Nanobody substitutions against a bacterial HIT domain-containing protein

The starting design is a nanobody modelled against a bacterial HIT domain-containing protein, where it lies across a helix, a strand and an adjoining loop.

Target sequence: MKDCIFCRIIKGEIPKQFDFESDVLVVFPDINPSADIHLLIVPKQHIEAIESIEKEHARLLFEVYQTVSSLVAKNNLKDNFYRVVVNGGKAQHVPHLHFHLLGGQWKKMV

Starting nanobody: QVQLVESGGGLVQAGGSLRLSCTASGRTDSIKQIAWFRQAPGKERDRVSAIFLKTDSTWYHDSVKGRFTISRDNAKNTVYLQMNSLKPEDTAVYYCAASNDYLSTKPEEYDYWGQGTQVTVSS

Backbone model:
């Protein structure tokens, strides 16, 4: 919450331009991209990890994947390569649930 | 072809409220976003609020957060902008716009536009 980098970005305490924003999520590029396209889709609600998902998050999850679908189209990834990734456990660097959209050529496997 | 018709503009004193309506007709099945823009004299058209039709999620410009609420009535193909606590700086022509793209933000990215409705907020 107070110490969460994503919560601070969402609150505007850390300046960030968003590729997309709604009342429930934001989208912005990863600062260290692992592919030609590397976007983070970040819920505004602080949800710690994938195992913290409950029934009330169903609409949020639907919007996440609708947003992915629109980003795939905008970035011409439908007939190219893309991956949607949620890192868990020790692979999760920021303890705020977020989704990676990776597309095009990969710098490394996730 | 899509037609958008706005209504609900007018003259109101500061602190008052207005409700704008935007009714869509025609071939509306491909529309993914409806937004309200406003244009004050001598200024560019700025997006004020948006509703994303598959999710009903919304977006608000910081200058109107907490004062304006966008909503829709699917049965009537109508989107509303409830404008509360109006200020003189809200004075503008308000336009309804629709896009076939969820991600549109700039005026040139919207496919359909209404004629605009004047909102004037006196002090």
């Amino acid at each position: 919450m107070k110490d969460c980098i994503f919560c601070r970005i969402i609150k505007g305490e850390i300046p960030k331009q968003f590729d997309f924003e709604s009342d429930v999520l934001v989208v912005f590029p990863d600062i260290n991209p692992s592919a030609d396209i590397h976007l983070l889709i970040v819920p505004k609600q602080h949800i710690e990890a994938i195992e913290s998902i409950e029934k009330e998050h169903a609409r949020l999850l639907f919007e996440v994947y609708q947003t992915v679908s629109s980003l795939v189209a905008k970035n011409n990834l439908k007939d190219n390569f893309y991956r949607v990734v949620v890192n868990g456990g020790k692979a999760q660097h920021v303890p705020h649930l977020h989704f990676h959209l990776l597309g095009g050529q990969w710098k490394k496997m996730v | 072809q899509v037609q958008l018709v706005e209504s609900g503009g007018g003259l109101v004193q500061a602190g008052g409220s207005l409700r704008l309506s935007c009714t869509a007709s025609g071939r509306t099945d491909s529309i993914k976003q409806i937004a309200w823009f406003r244009q004050a004299p001598g200024k560019e058209r700025d997006r004020v609020s948006a509703i994303f039709l598959k999710t009903d999620s919304t977006w608000y410009h910081d200058s109107v957060k907490g004062r304006f609420t966008i909503s829709r009535d699917n049965a009537k193909n109508t989107v509303y902008l409830q404008m509360n606590s109006l200020k003189p700086e809200d004075t503008a022509v308000y336009y309804c716009a629709a896009s076939n793209d969820y991600l549109s933000t700039k005026p040139e990215e919207y496919d359909y536009w209404g004629q605009g409705t004047q909102v004037t907020v006196s002090s």

All structures and binding effects here are computed, not measured. Numbering runs sequentially along each chain and follows no antibody scheme.

In the binder's CDR2, F52 rests against target F20 and S22, while T55 lies against F62, E63 and Q66 and makes a backbone hydrogen bond to R59. Binder S57 hydrogen-bonds to target E63, T58 bonds to D23, and W59 covers E21. In CDR3, Y102 touches target S70, and L103 sits among F20, S70, L71 and K74. Each variant modifies the reference, meaning the best nanobody so far, and is compared with it.

Does T55I compromise binding relative to the reference? Yes, predicted binding falls. Threonine fits against target F62, E63 and Q66, and the larger, nonpolar isoleucine may suit that partly polar surface less well, though the variant cannot be placed reliably.

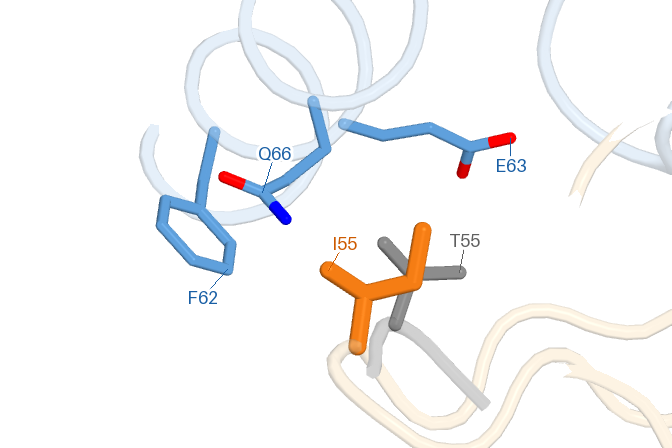
T55I near target F62, E63 and Q66, with the old side chain gray, the new one orange and target residues blue. The close-ups each come from a single predicted structure, whose polar contacts are dashed; the text goes by what most predictions agree on, which may be fewer bonds.

What does K54N+T58K do to affinity? It raises predicted affinity, and this variant becomes the reference. Binder position 54 still only grazes target F62 and Q66, while K58 keeps the backbone bonds to D23 but loses threonine's side-chain bond. These contacts do not explain the gain.

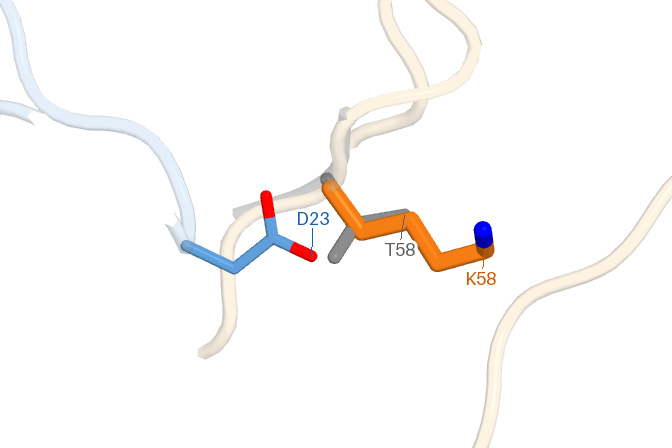
T58K beside target D23.

Can F52D+L103Y be made without losing binding? No, binding is expected to drop sharply, and no dependable pose emerges. Both original residues touch target F20. Aspartate may be too polar for that ring, or tyrosine too large for leucine's place.

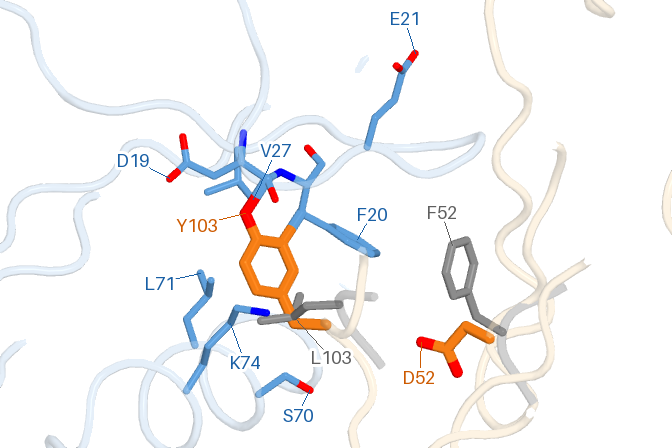
F52D+L103Y among target F20, E21, S70, L71 and K74.

Does F52L+S57R weaken binding? Yes, predicted binding is far worse, with no convincing placement. The binder gives up an aromatic ring against target F20 and serine's bond to E63. Arginine could complement glutamate's charge, but may not fit.

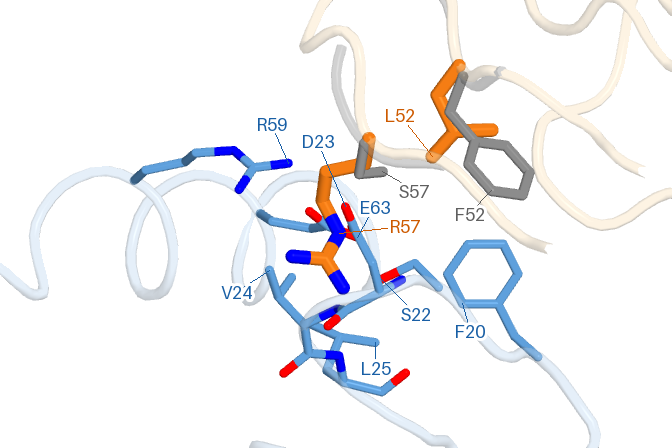
F52L+S57R laid onto the reference pose, near target F20, S22, D23 and E63.

How does W59Y+Y102N affect affinity? Predicted affinity stays about level, so the reference stands. Binder Y59 still covers target E21 but loses the hydrogen bond W59 makes in the reference. N102 merely brushes F20 and S70, where tyrosine lay against both and T67. A new salt bridge from binder K65 to target E21 may compensate.

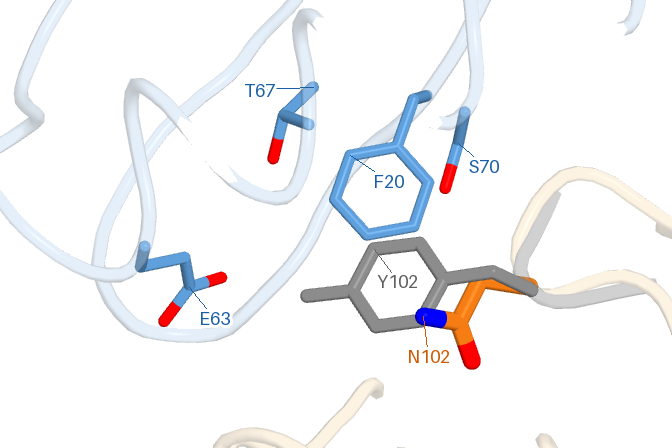
Y102N near target F20, E63, T67 and S70.

Can S57W+L103N be introduced without a cost to binding? No, a large loss is predicted, and the pose is uncertain. Tryptophan puts bulk where serine bonded to target E63, and asparagine puts a polar amide by F20 and L71. Either could be responsible.

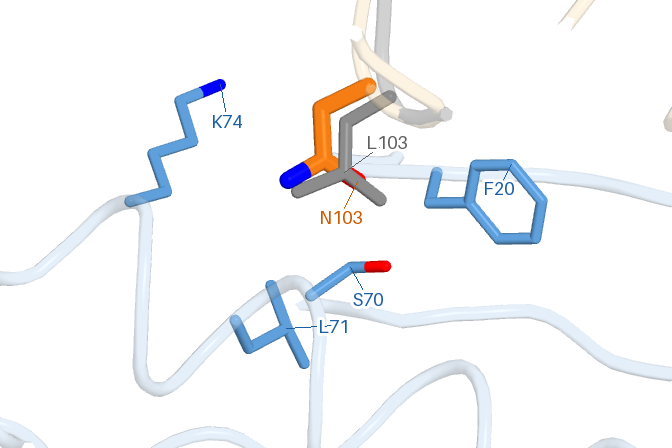
L103N laid onto the reference pose, with target F20, S70, L71 and K74.

Does S57N+Y102W compromise binding? Yes, computed binding falls steeply. Larger residues might disturb the bond to target E63 or the fit against F20, T67 and S70, but without a trustworthy pose the cause stays open.

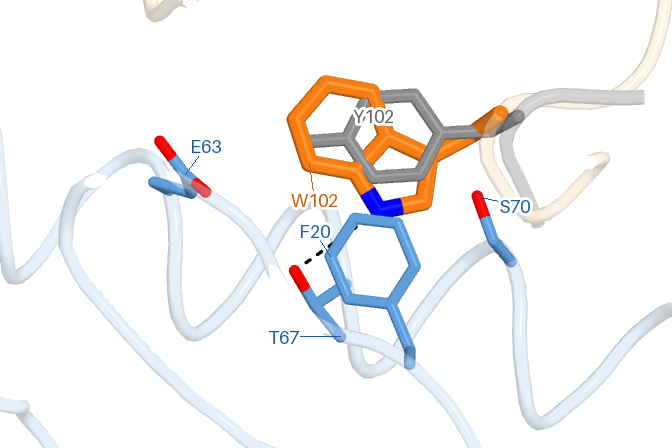
Y102W beside target F20, E63, T67 and S70.

What does F52Y+Y102F do to affinity? It leaves predicted affinity about the same and is not kept. Binder Y52 retains target F20 and S22 and adds a hydrogen bond to the E21 backbone. F102 keeps F20 and T67 while trading S70 for E63 and Q66, and binder T55 gains a bond to E63. Similar rings seem tolerated, though the added bonds bring no clear benefit.

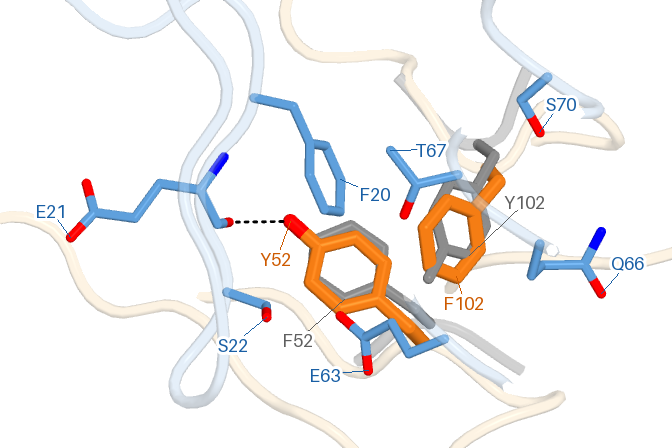
F52Y+Y102F with target F20, E21, S22, E63, Q66 and T67.

Can F52R+S57G be made without losing binding? No, binding is predicted to fall heavily, leaving no reliable pose. A charged chain replaces the ring against target F20, and glycine has no hydroxyl to offer E63. Their effects cannot be separated.

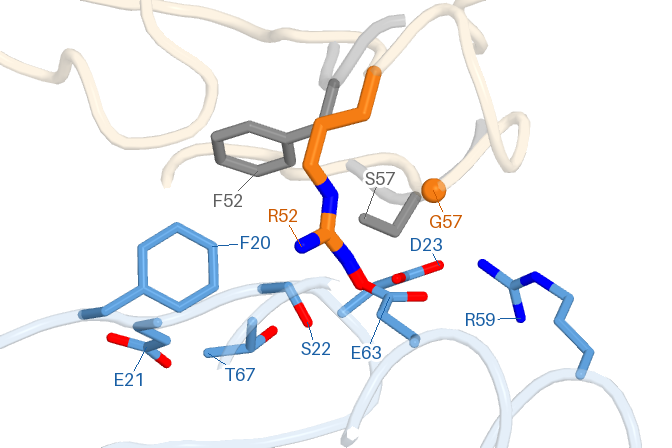
F52R+S57G near target F20, S22 and E63.

Does S104A+P107A weaken binding? No, it is a predicted improvement and becomes the reference. Neither position holds a lasting target contact before or after, yet binder D101 and E109 both gain salt bridges to target K74. The alanines may let CDR3 settle so that these acidic residues reach the lysine.

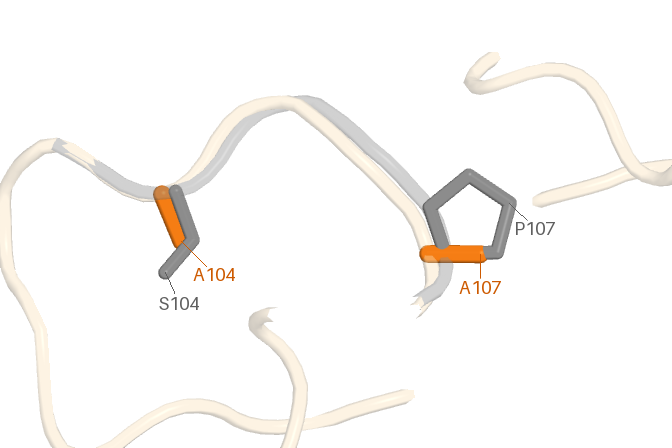
S104A+P107A, with no target residue close enough to draw.

How does S57A+Y102D affect affinity? It greatly reduces predicted affinity. Binder A57 loses the hydrogen bond to target E63 and only skims the surface. D102 bonds to S70 but gives up the ring's packing against F20, Q66 and S70, and binder N54 loses a bond to Q66. The new polar contact apparently cannot repay these losses.

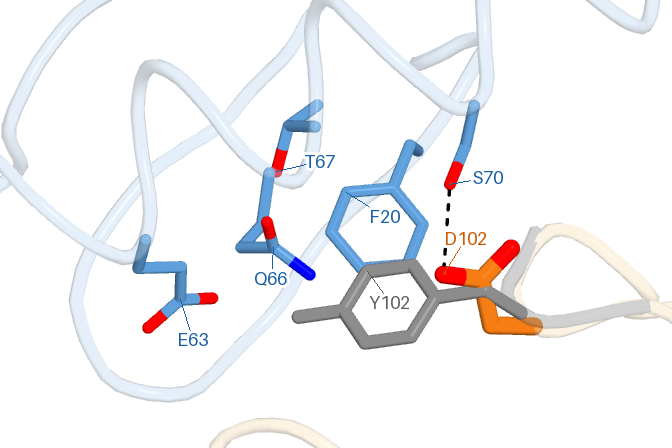
Y102D near target F20, Q66 and S70.

Can L103N alone be made without a cost to binding? No, a large drop is expected. Asparagine still touches target F20 and S70, and the residue hydrogen-bonds to S70 and K74, but leucine's packing against L71 and K74 disappears. Nearby, binder D101 gains a bond to S70, Y102 shifts from S70 to E63, and T55 loses its packing against Q66. Nonpolar contact seems to matter more here than extra hydrogen bonds.

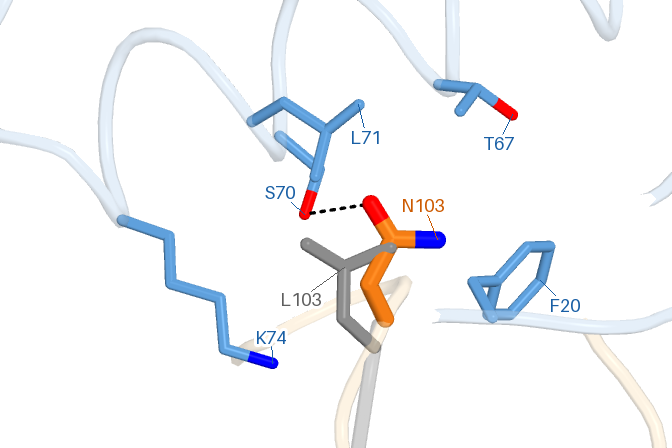
L103N among target F20, S70, L71 and K74.

Does Y102N+E109D compromise binding? Yes, modelled binding declines. Binder N102 only grazes target F20 and S70, and the shorter D109 loses the salt bridge to K74. Since Y102N was tolerated alongside W59Y, the lost bridge may matter, though neither variant isolates a cause.

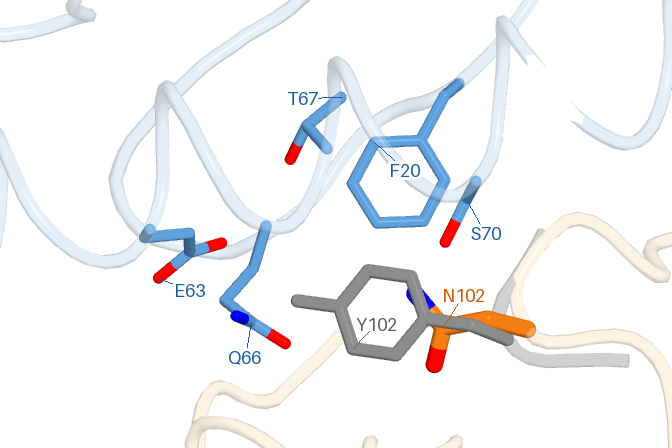
Y102N beside target F20, Q66 and S70.

What does Y102L do to affinity? It lowers predicted affinity. Leucine keeps contact with target S70 but loses F20 and Q66, suggesting that a flat ring spans this patch better than a shorter, branched chain.

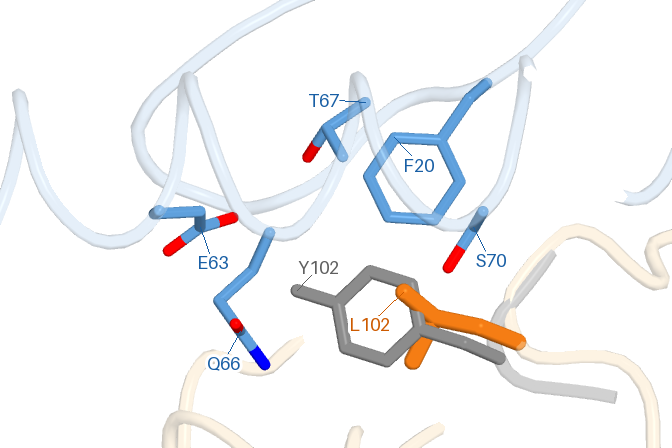
Y102L near target F20, Q66 and S70.

Can T55L+L103Y be introduced without losing binding? No, predicted binding is far weaker, and the binder has no clear placement. Both side chains grow, one where threonine met target F62, E63 and Q66, the other where leucine met F20 and L71. Crowding at either site is plausible.

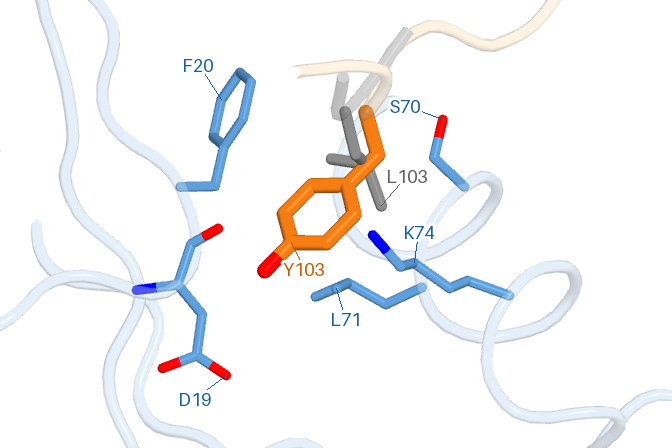
L103Y with target F20, S70, L71 and K74.

Does T105K weaken binding? No, predicted binding improves, and this variant becomes the reference. Threonine only brushes target D19, whereas lysine hydrogen-bonds to the backbone of F18. Its length probably brings a donor within reach of that backbone.

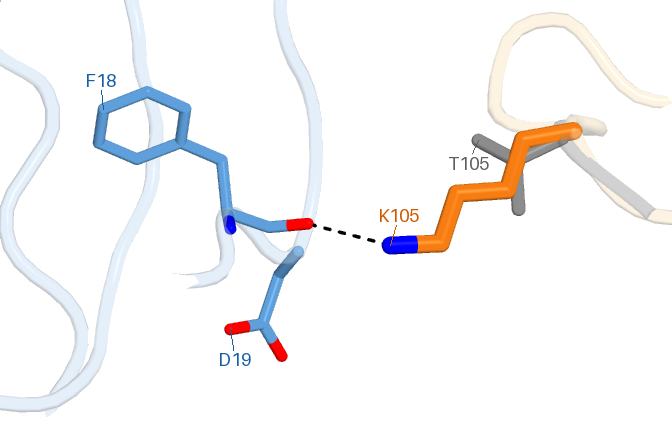
T105K beside target F18 and D19.

How does K58Y+W59N affect affinity? It reduces computed affinity. Binder Y58 keeps the backbone bonds to target D23 and adds packing there, while N59 exchanges packing against E21 for a bond to its backbone. Losing the ring at 59 may be the cost, though losing lysine's charge near acidic D23 could also contribute.

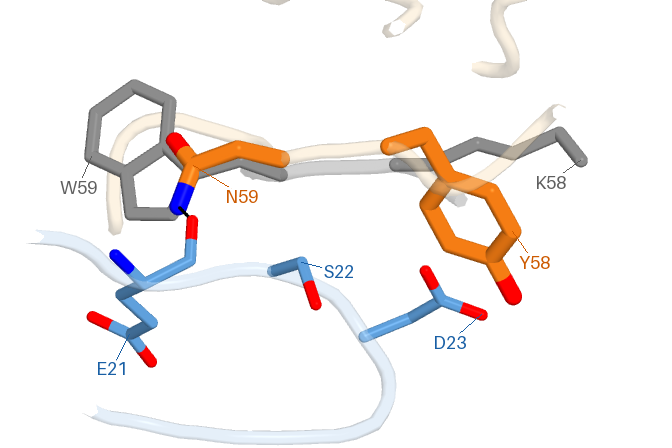
K58Y+W59N along target E21, S22 and D23.

Can S57D be made without a cost to binding? No, binding is expected to drop sharply. Aspartate bonds to target S22 and touches V24 and E63, but forfeits serine's bond to E63 and brings negative charge close to both D23 and E63. Binder K58 also loses a backbone bond to D23. Repulsion likely outweighs the new contacts, including those of binder W59 with S22 and Y60 with D23.

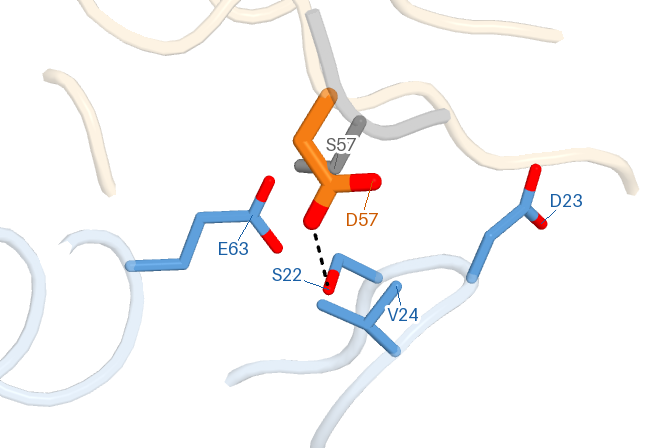
S57D among target S22, D23, V24 and E63.

The best design overall carries K54N+T58K+S104A+T105K+P107A. It is predicted to bind far better than the start, with a confidently modelled interface.

Final nanobody: QVQLVESGGGLVQAGGSLRLSCTASGRTDSIKQIAWFRQAPGKERDRVSAIFLNTDSKWYHDSVKGRFTISRDNAKNTVYLQMNSLKPEDTAVYYCAASNDYLAKKAEEYDYWGQGTQVTVSS

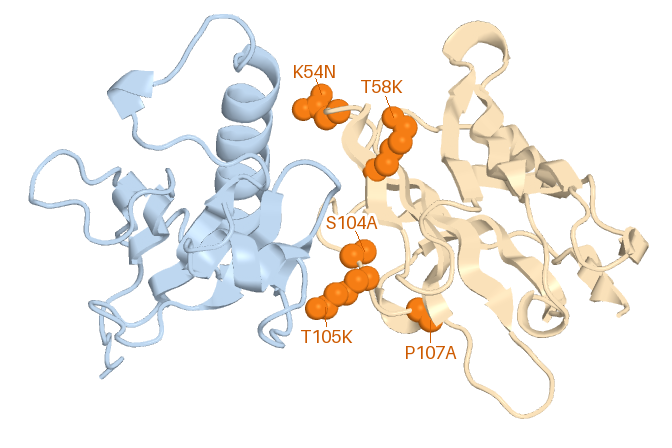
The final complex, with the target pale blue, the binder pale orange and side chains that differ from the start as orange spheres.

The predictions favor nonpolar contact around target F20, supplied by leucine at binder position 103 and phenylalanine or tyrosine at 52 and 102. In CDR2 they favor a compact threonine at 55 against the helix, a small, uncharged serine at 57 bonding to target E63, backbone bonds from 58 to D23, and an aromatic residue at 59 over E21. In CDR3 they favor lysine at 105 reaching target F18, and the alanine pair at 104 and 107, with glutamate at 109 meeting target K74.

They argue against negative charge at binder position 57, asparagine at 103, isoleucine at 55 and leucine at 102. Larger residues at 57 or 103 and charges at 52 also fare poorly, though only paired substitutions test them. Trading close packing for an extra hydrogen bond is generally not expected to pay on this surface.